Substitutions in a nanobody modelled against RusA

We start with a nanobody of 118 residues, modelled with its CDR loops against a helix and the neighbouring strands and loops of its target. That target is RusA, a crossover junction endodeoxyribonuclease from an unclassified Caudoviricetes phage.

The target sequence is: MKTYEFTLPWPPTSNHFHQPVVMRKGRKVYARNVTSKDVKKYQKEVKRIMDELGLSGEMISQDVVVSITMHPKTNHKFDRSNFLKAYEDALVKCGFFEDDHWIDYGYIRKGEKVAGGKLVIKVEVK

The starting nanobody is: QVQLQESGGGLVQAGGSLRLSCAASGTTLIARLVGWYRQAPGKEREFVATIFGDISIDYADSVKGRFTISRDNAKNTVYLQMNSLKPEDTAVYYCAVDNPLSPRFGYWGQGTQVTVSS

This is the structural model for those sequences.
Amino acid sequence: MKTYEFTLPWPPTSNHFHQPVVMRKGRKVYARNVTSKDVKKYQKEVKRIMDELGLSGEMISQDVVVSITMHPKTNHKFDRSNFLKAYEDALVKCGFFEDDHWIDYGYIRKGEKVAGGKLVIKVEVK
Amino acid sequence: QVQLQESGGGLVQAGGSLRLSCAASGTTLIARLVGWYRQAPGKEREFVATIFGDISIDYADSVKGRFTISRDNAKNTVYLQMNSLKPEDTAVYYCAVDNPLSPRFGYWGQGTQVTVSS
Repeated sequence: MKTYEFTLPWPPTSNHFHQPVVMRKGRKVYARNVTSKDVKKYQKEVKRIMDELGLSGEMISQDVVVSITMHPKTNHKFDRSNFLKAYEDALVKCGFFEDDHWIDYGYIRKGEKVAGGKLVIKVEVK
Repeated sequence: QVQLQESGGGLVQAGGSLRLSCAASGTTLIARLVGWYRQAPGKEREFVATIFGDISIDYADSVKGRFTISRDNAKNTVYLQMNSLKPEDTAVYYCAVDNPLSPRFGYWGQGTQVTVSS
């Protein structure tokens, strides 16, 4: 069984992505959306990191168990589904995973706040 | 083993500028969360700025707009450009690099003194 452990930057997060809401005091409240530009920047930076770690191009195609400790910079709520998609897509894009078809999750937990935020990722190949 | 060396501290007049450097050996900073912290006499060490890649940069509210963190990957060095310095910025400034097994930074430099006179 092969195990990888590495740290990634906090992925781009969406605020609530909602249709415009009529504000009671005459102001609209707009949810800030995660743009494709933000995602592309994240993917480029993840590739740069994984290249430095020598892990780009592993092309893992076996089933894996992924465990994540999330260290946010704030206690603000965030969208976990977009969060997981962003890092998964980045690891596929850099060639660490061949695809994300069979990613089982071991644990996904919130760790202590860390200035700047980070993800600690452990990958176990079955 | 990871080693960090800060440099660029000194005495400067209020309103002036300094650029701190953190050079690393034993690790490559591009793949690490790197931060600047500071500690004034009799106070707890406080967060100043972090960088993790080009996309994950954060600042303490007290320094936003005045301080800029950056890196030079070829030199394996992280910088803190400090502009519009105030006497309250007087502190020992520390560079720190994360340890993936710790929720806090695992490696610290010796620190460099910054003194801002009025």

Every structure and every effect on binding here comes from computation, with no experiment behind it. Numbering runs sequentially along each chain, without an antibody numbering scheme.

The binder's CDR1 lies along the target helix near R48, E52 and L53. In CDR2, F52 rests among the target's T7, L8, P9, I49 and K118, while D54 and I55 meet the helix around E45. Binder residues F47 and T50 cover the target's A115, and CDR3 reaches its K118 and E112. All substitutions are in the binder, and each mutant is built from, and compared with, the best design so far.

The first mutant is D98W, in CDR3, where the aspartate forms a salt bridge with the target's K118. Assuming the binder acquires D98W, the complex is predicted to be far less stable. No reliable pose emerges, so we have no new contacts to inspect. Tryptophan removes the charge and adds a large ring, and either could be responsible. We keep D98.

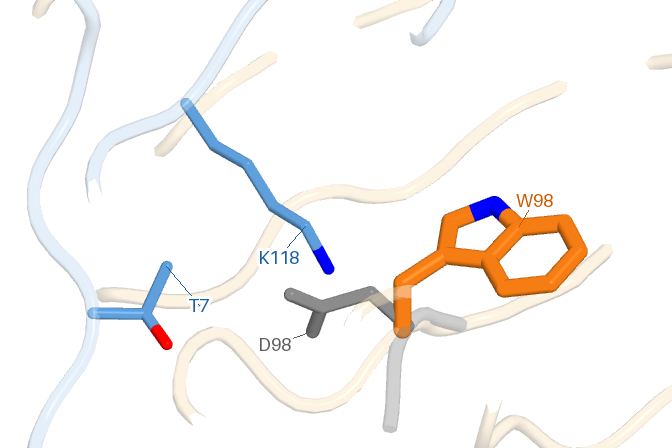
D98W laid onto the earlier pose near target T7 and K118, with the old side chain gray, the new one orange and target residues blue. In every panel, a dashed line is a polar contact in that particular model; the text goes by what most predictions agree on, which may be fewer bonds.

Next is D54W, in CDR2. The aspartate pairs with the target's R48 and makes a backbone hydrogen bond to E45, whose negative charge also sits close to its own. When you put D54W into the binder, predicted affinity holds about steady. The ring lies against E45 and R48, and the backbone bond survives. Nearby, the binder's R71 loses its salt bridge to E45, and S56 its hydrogen bond to target G116. Added packing and relief from repulsion may offset these losses and the missing R48 pairing. D54 stays.

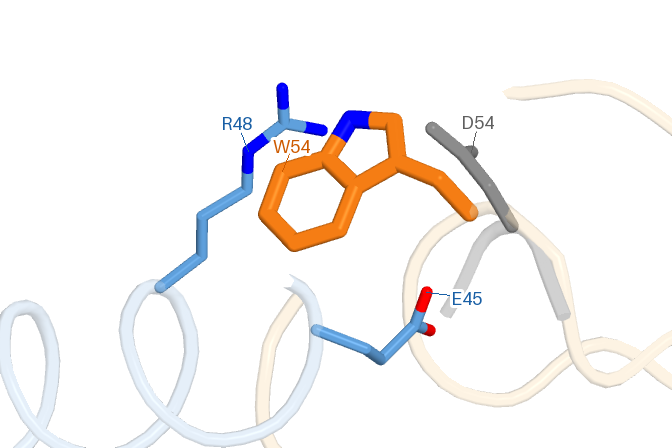
D54W beside target E45 and R48.

L101R changes a CDR3 leucine that only grazes the target's E5. Scored against the best design so far, this mutant has roughly equivalent predicted binding. Arginine could in principle pair with the glutamate, but it too only grazes it, and the binder's F52 loses touch with target K118. A nearby opposite charge apparently offers little unless the pair actually forms. We retain the leucine.

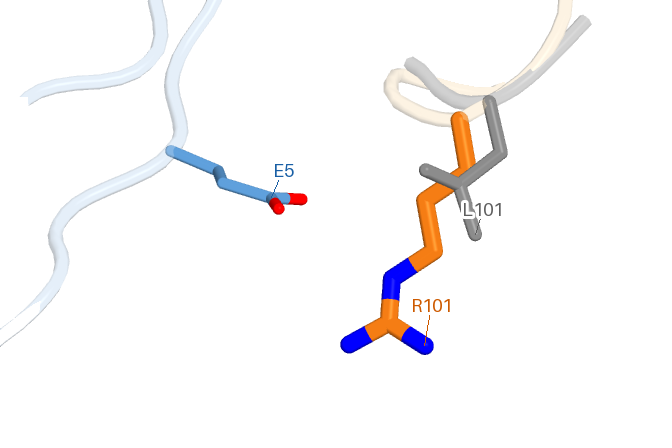
L101R near target E5.

In CDR1, I30L replaces an isoleucine lying against R48 and E52 of the target helix. There is reason to expect that I30L makes binding neither much stronger nor much weaker. Leucine contacts I49 and E52 instead. Elsewhere the binder's I55 and P103 gain packing, while its S102 loses a backbone hydrogen bond to target K118. This looks like an even trade between similar hydrophobic side chains, and I30 remains.

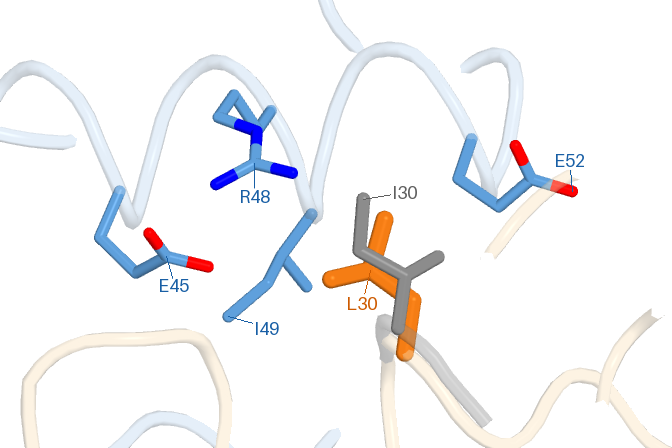
I30L among target E45, R48, I49 and E52.

G53D adds a side chain to a CDR2 glycine that lightly brushes the target's E45. With G53D, the modelled complex seems far more loosely bound, and no dependable pose is found. The aspartate would probably crowd the helix and bring negative charge toward E45, and the loop may also need the backbone freedom of glycine. We keep G53.

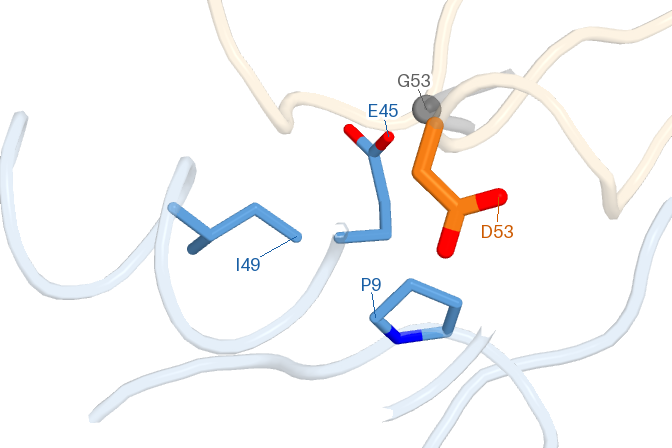
G53D laid onto the earlier pose, with target P9, E45 and I49.

Now consider A31V+P103V. The CDR1 alanine touches the target's L53, and the CDR3 proline touches its E112. Assuming the binder acquires both, the complex is expected to be more stable. V31 reaches I49 and E52 as well as L53, and V103 adds V114 to its E112 contact. Both valines plausibly bury more nonpolar surface, though this mutant cannot apportion the credit. The pair is carried forward in the new best design so far.

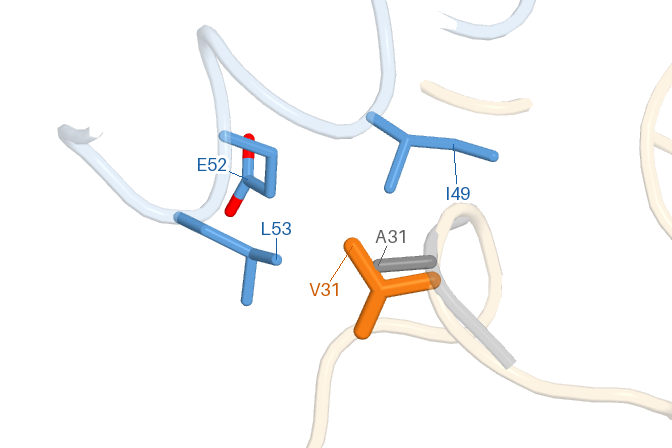
A31V against target I49, E52 and L53.

In I30N+N99Y, the isoleucine being replaced rests on the target's R48, and the CDR3 asparagine makes a backbone hydrogen bond to its K118. When you put this pair into the binder, predicted affinity falls sharply. N30 keeps contact with R48 and adds a backbone hydrogen bond to it, but Y99 scarcely reaches K118, and the binder's T28 loses its hydrogen bond to target E52. Either the polar residue at 30 or the bulky one at 99 could be unsettling its loop. Neither is kept.

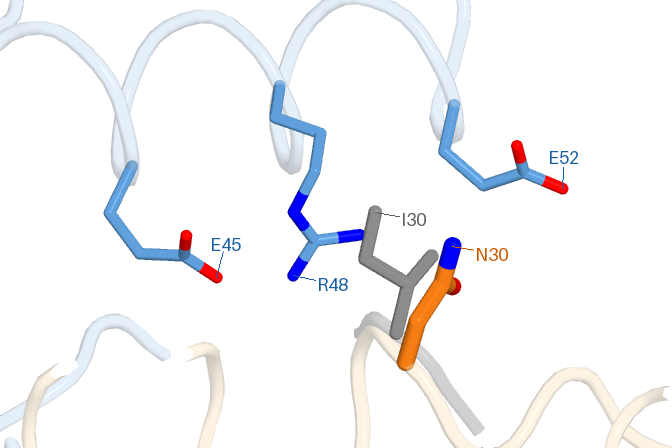
I30N with target E45, R48 and E52.

T50N+D54Y alters CDR2 twice. The threonine lies against the target's A115, and the aspartate has its salt bridge to R48 and backbone bond to E45. Against the best design so far, this mutant's computed binding is judged worse. N50 adds a hydrogen bond to the backbone of A115, and Y54 rests on R48, keeping the E45 bond but giving up the salt bridge. The binder's I30, I55 and S56 also lose contacts. Since tryptophan was tolerated at 54, suspicion leans toward T50N, but neither substitution is isolated. Both are dropped.

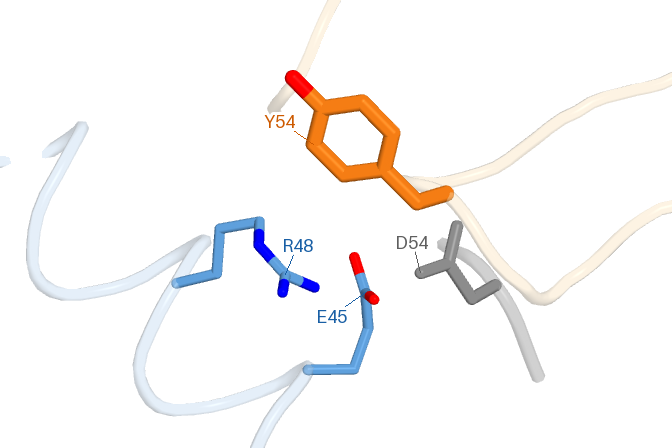
D54Y beside target E45 and R48.

F52P+S56T replaces the phenylalanine nestled among the target's T7, L8, P9 and K118, along with a serine that hydrogen bonds to the backbone of its G116. There is reason to expect much weaker binding from this pair. The model finds no trustworthy pose. Proline removes a broad aromatic surface and constrains the backbone, making it the likelier cause, although the threonine may contribute. F52 and S56 stay.

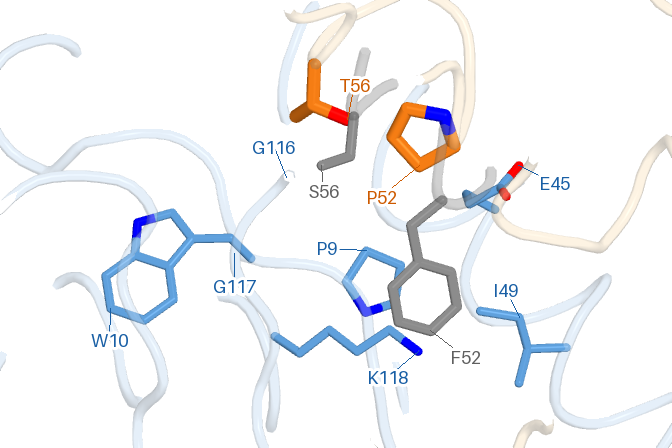
F52P+S56T with target P9, W10, E45, I49, G116, G117 and K118.

D98E lengthens by one methylene the acid that pairs with the target's K118. With D98E, the predicted complex seems more loosely bound. Yet glutamate keeps the salt bridge and adds a hydrogen bond to target T7, so the contacts do not explain the decline. Perhaps the longer, more flexible side chain costs more to hold in place. We keep the aspartate.

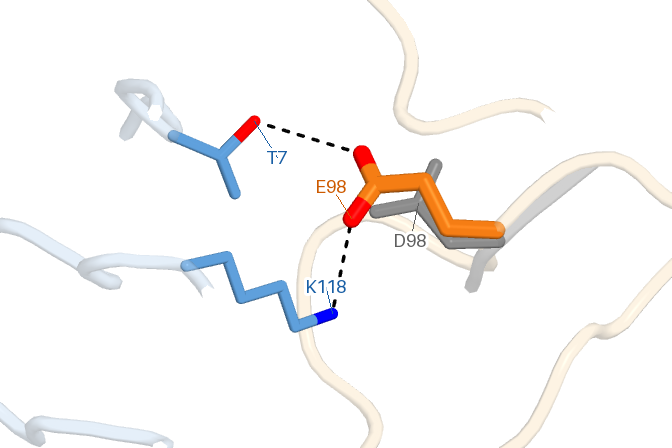
D98E with target T7 and K118.

Next comes D58R+N99Y. In the best design so far, D58 only skims the target's K73 and G116, while N99 has its backbone bond to K118. Assuming the binder acquires these substitutions, the complex should be far less stable by prediction. R58 lies against K73 and G116 and hydrogen bonds to the K73 backbone, and the binder's L33 and L101 gain packing. However, Y99 again all but loses K118. N99Y is common to two large declines, which makes it a suspect, though placing arginine beside a lysine may also hurt. The pair is set aside.

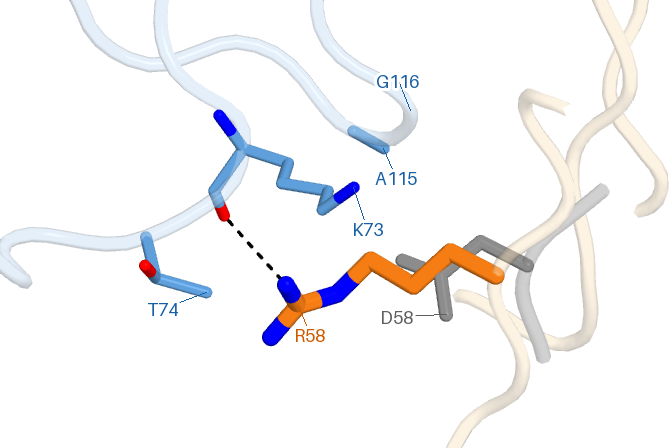
D58R with target K73, T74, A115 and G116.

T50E replaces the threonine that sits on the target's A115. When you put T50E into the binder, expected affinity drops steeply, and no convincing pose remains. A long, charged side chain probably fits poorly against this small nonpolar residue, where it would shed water without gaining a partner. T50 stays.

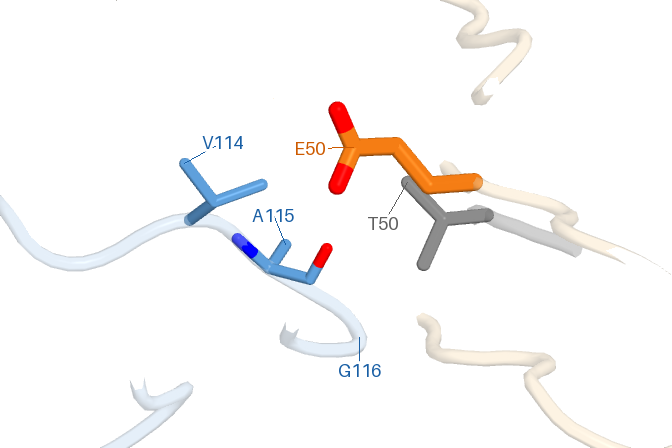
T50E near target V114, A115 and G116.

V31M changes the valine that contacts I49, E52 and L53 on the target helix. Compared with the best design so far, its predicted binding is worse. Methionine keeps E52 and L53 but loses I49. A compact, branched side chain seems to fill this spot better than a long, flexible one, so we retain V31.

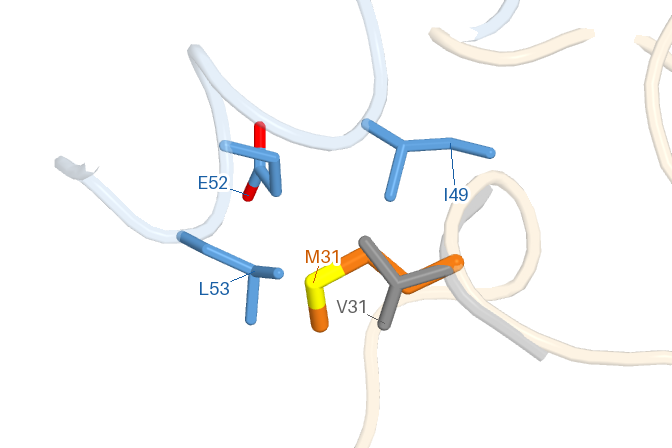
V31M against target I49, E52 and L53.

R104G removes the side chain of a CDR3 arginine that has no persistent contact with the target. There is reason to expect that R104G makes binding stronger. Glycine makes no lasting contact either, so the contacts offer no explanation. It might let the loop settle more comfortably, or help by removing positive charge from a loop that faces the target's K118. G104 joins the best design so far.

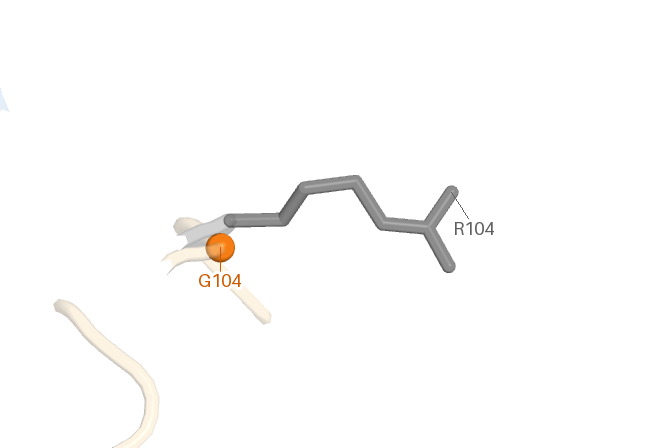
R104G, with no target residue close enough to be drawn.

V103P restores the original proline in place of a valine that now touches the target's H71 and E112. With V103P, the modelled complex seems more tightly bound. Proline keeps both contacts, while the binder's L101 gains packing against target F6 and V120. A stiffer backbone may position that leucine better. The result hints that A31V drove the earlier joint gain, although position 104 has changed in between. We keep the proline.

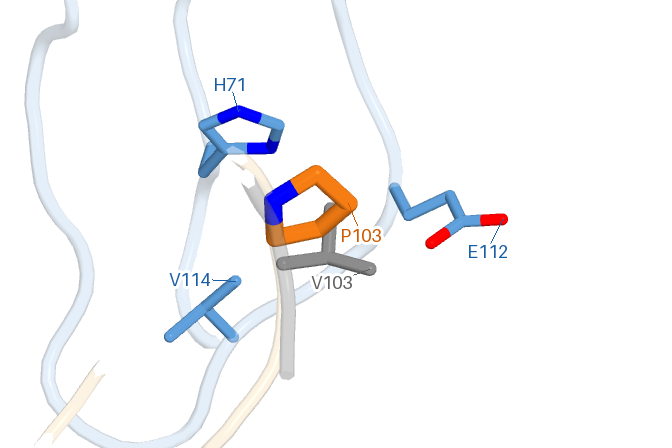
V103P with target H71, E112 and V114.

The best design overall is therefore the starting nanobody with A31V+R104G. Its modelled interface is confident, and it is predicted to bind far better than the start.

Its sequence is: QVQLQESGGGLVQAGGSLRLSCAASGTTLIVRLVGWYRQAPGKEREFVATIFGDISIDYADSVKGRFTISRDNAKNTVYLQMNSLKPEDTAVYYCAVDNPLSPGFGYWGQGTQVTVSS

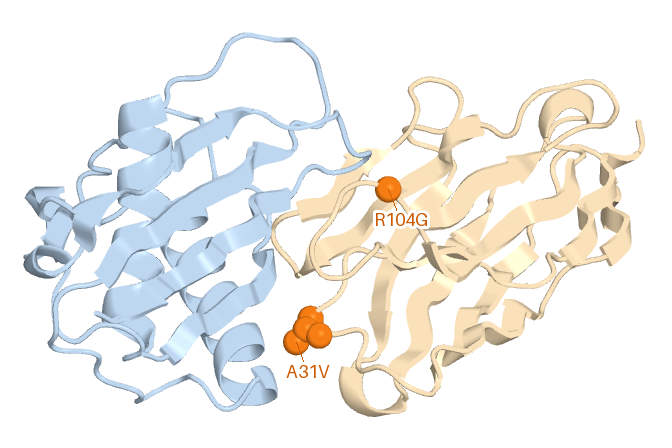
The whole final complex, with the target pale blue, the binder pale orange and the side chains that differ from the start as orange spheres.

So what does this target want from a binder? Along its helix, the predictions favor compact hydrophobic residues in CDR1: isoleucine or leucine at 30, and valine at 31 against the target's I49 and L53. In CDR2 they favor keeping the aromatic F52 over the target's T7 to P9, glycine at 53, and a small, uncharged threonine at 50 against A115. Position 54 is more permissive, accepting aspartate or tryptophan.

In CDR3, the predictions favor holding the target's K118 with a short acid at 98 and backbone hydrogen bonds from N99 and S102. Proline at 103 and glycine at 104 complete the preferred loop, with L101 resting on target F6 and V120. They argue against acids at 50 or 53, longer side chains than valine at 31 or aspartate at 98, and, less certainly, proline at 52 or tyrosine at 99. Several mutants gain a hydrogen bond and still fare worse, so the predictions favor preserving the fit of a whole loop over adding any single contact.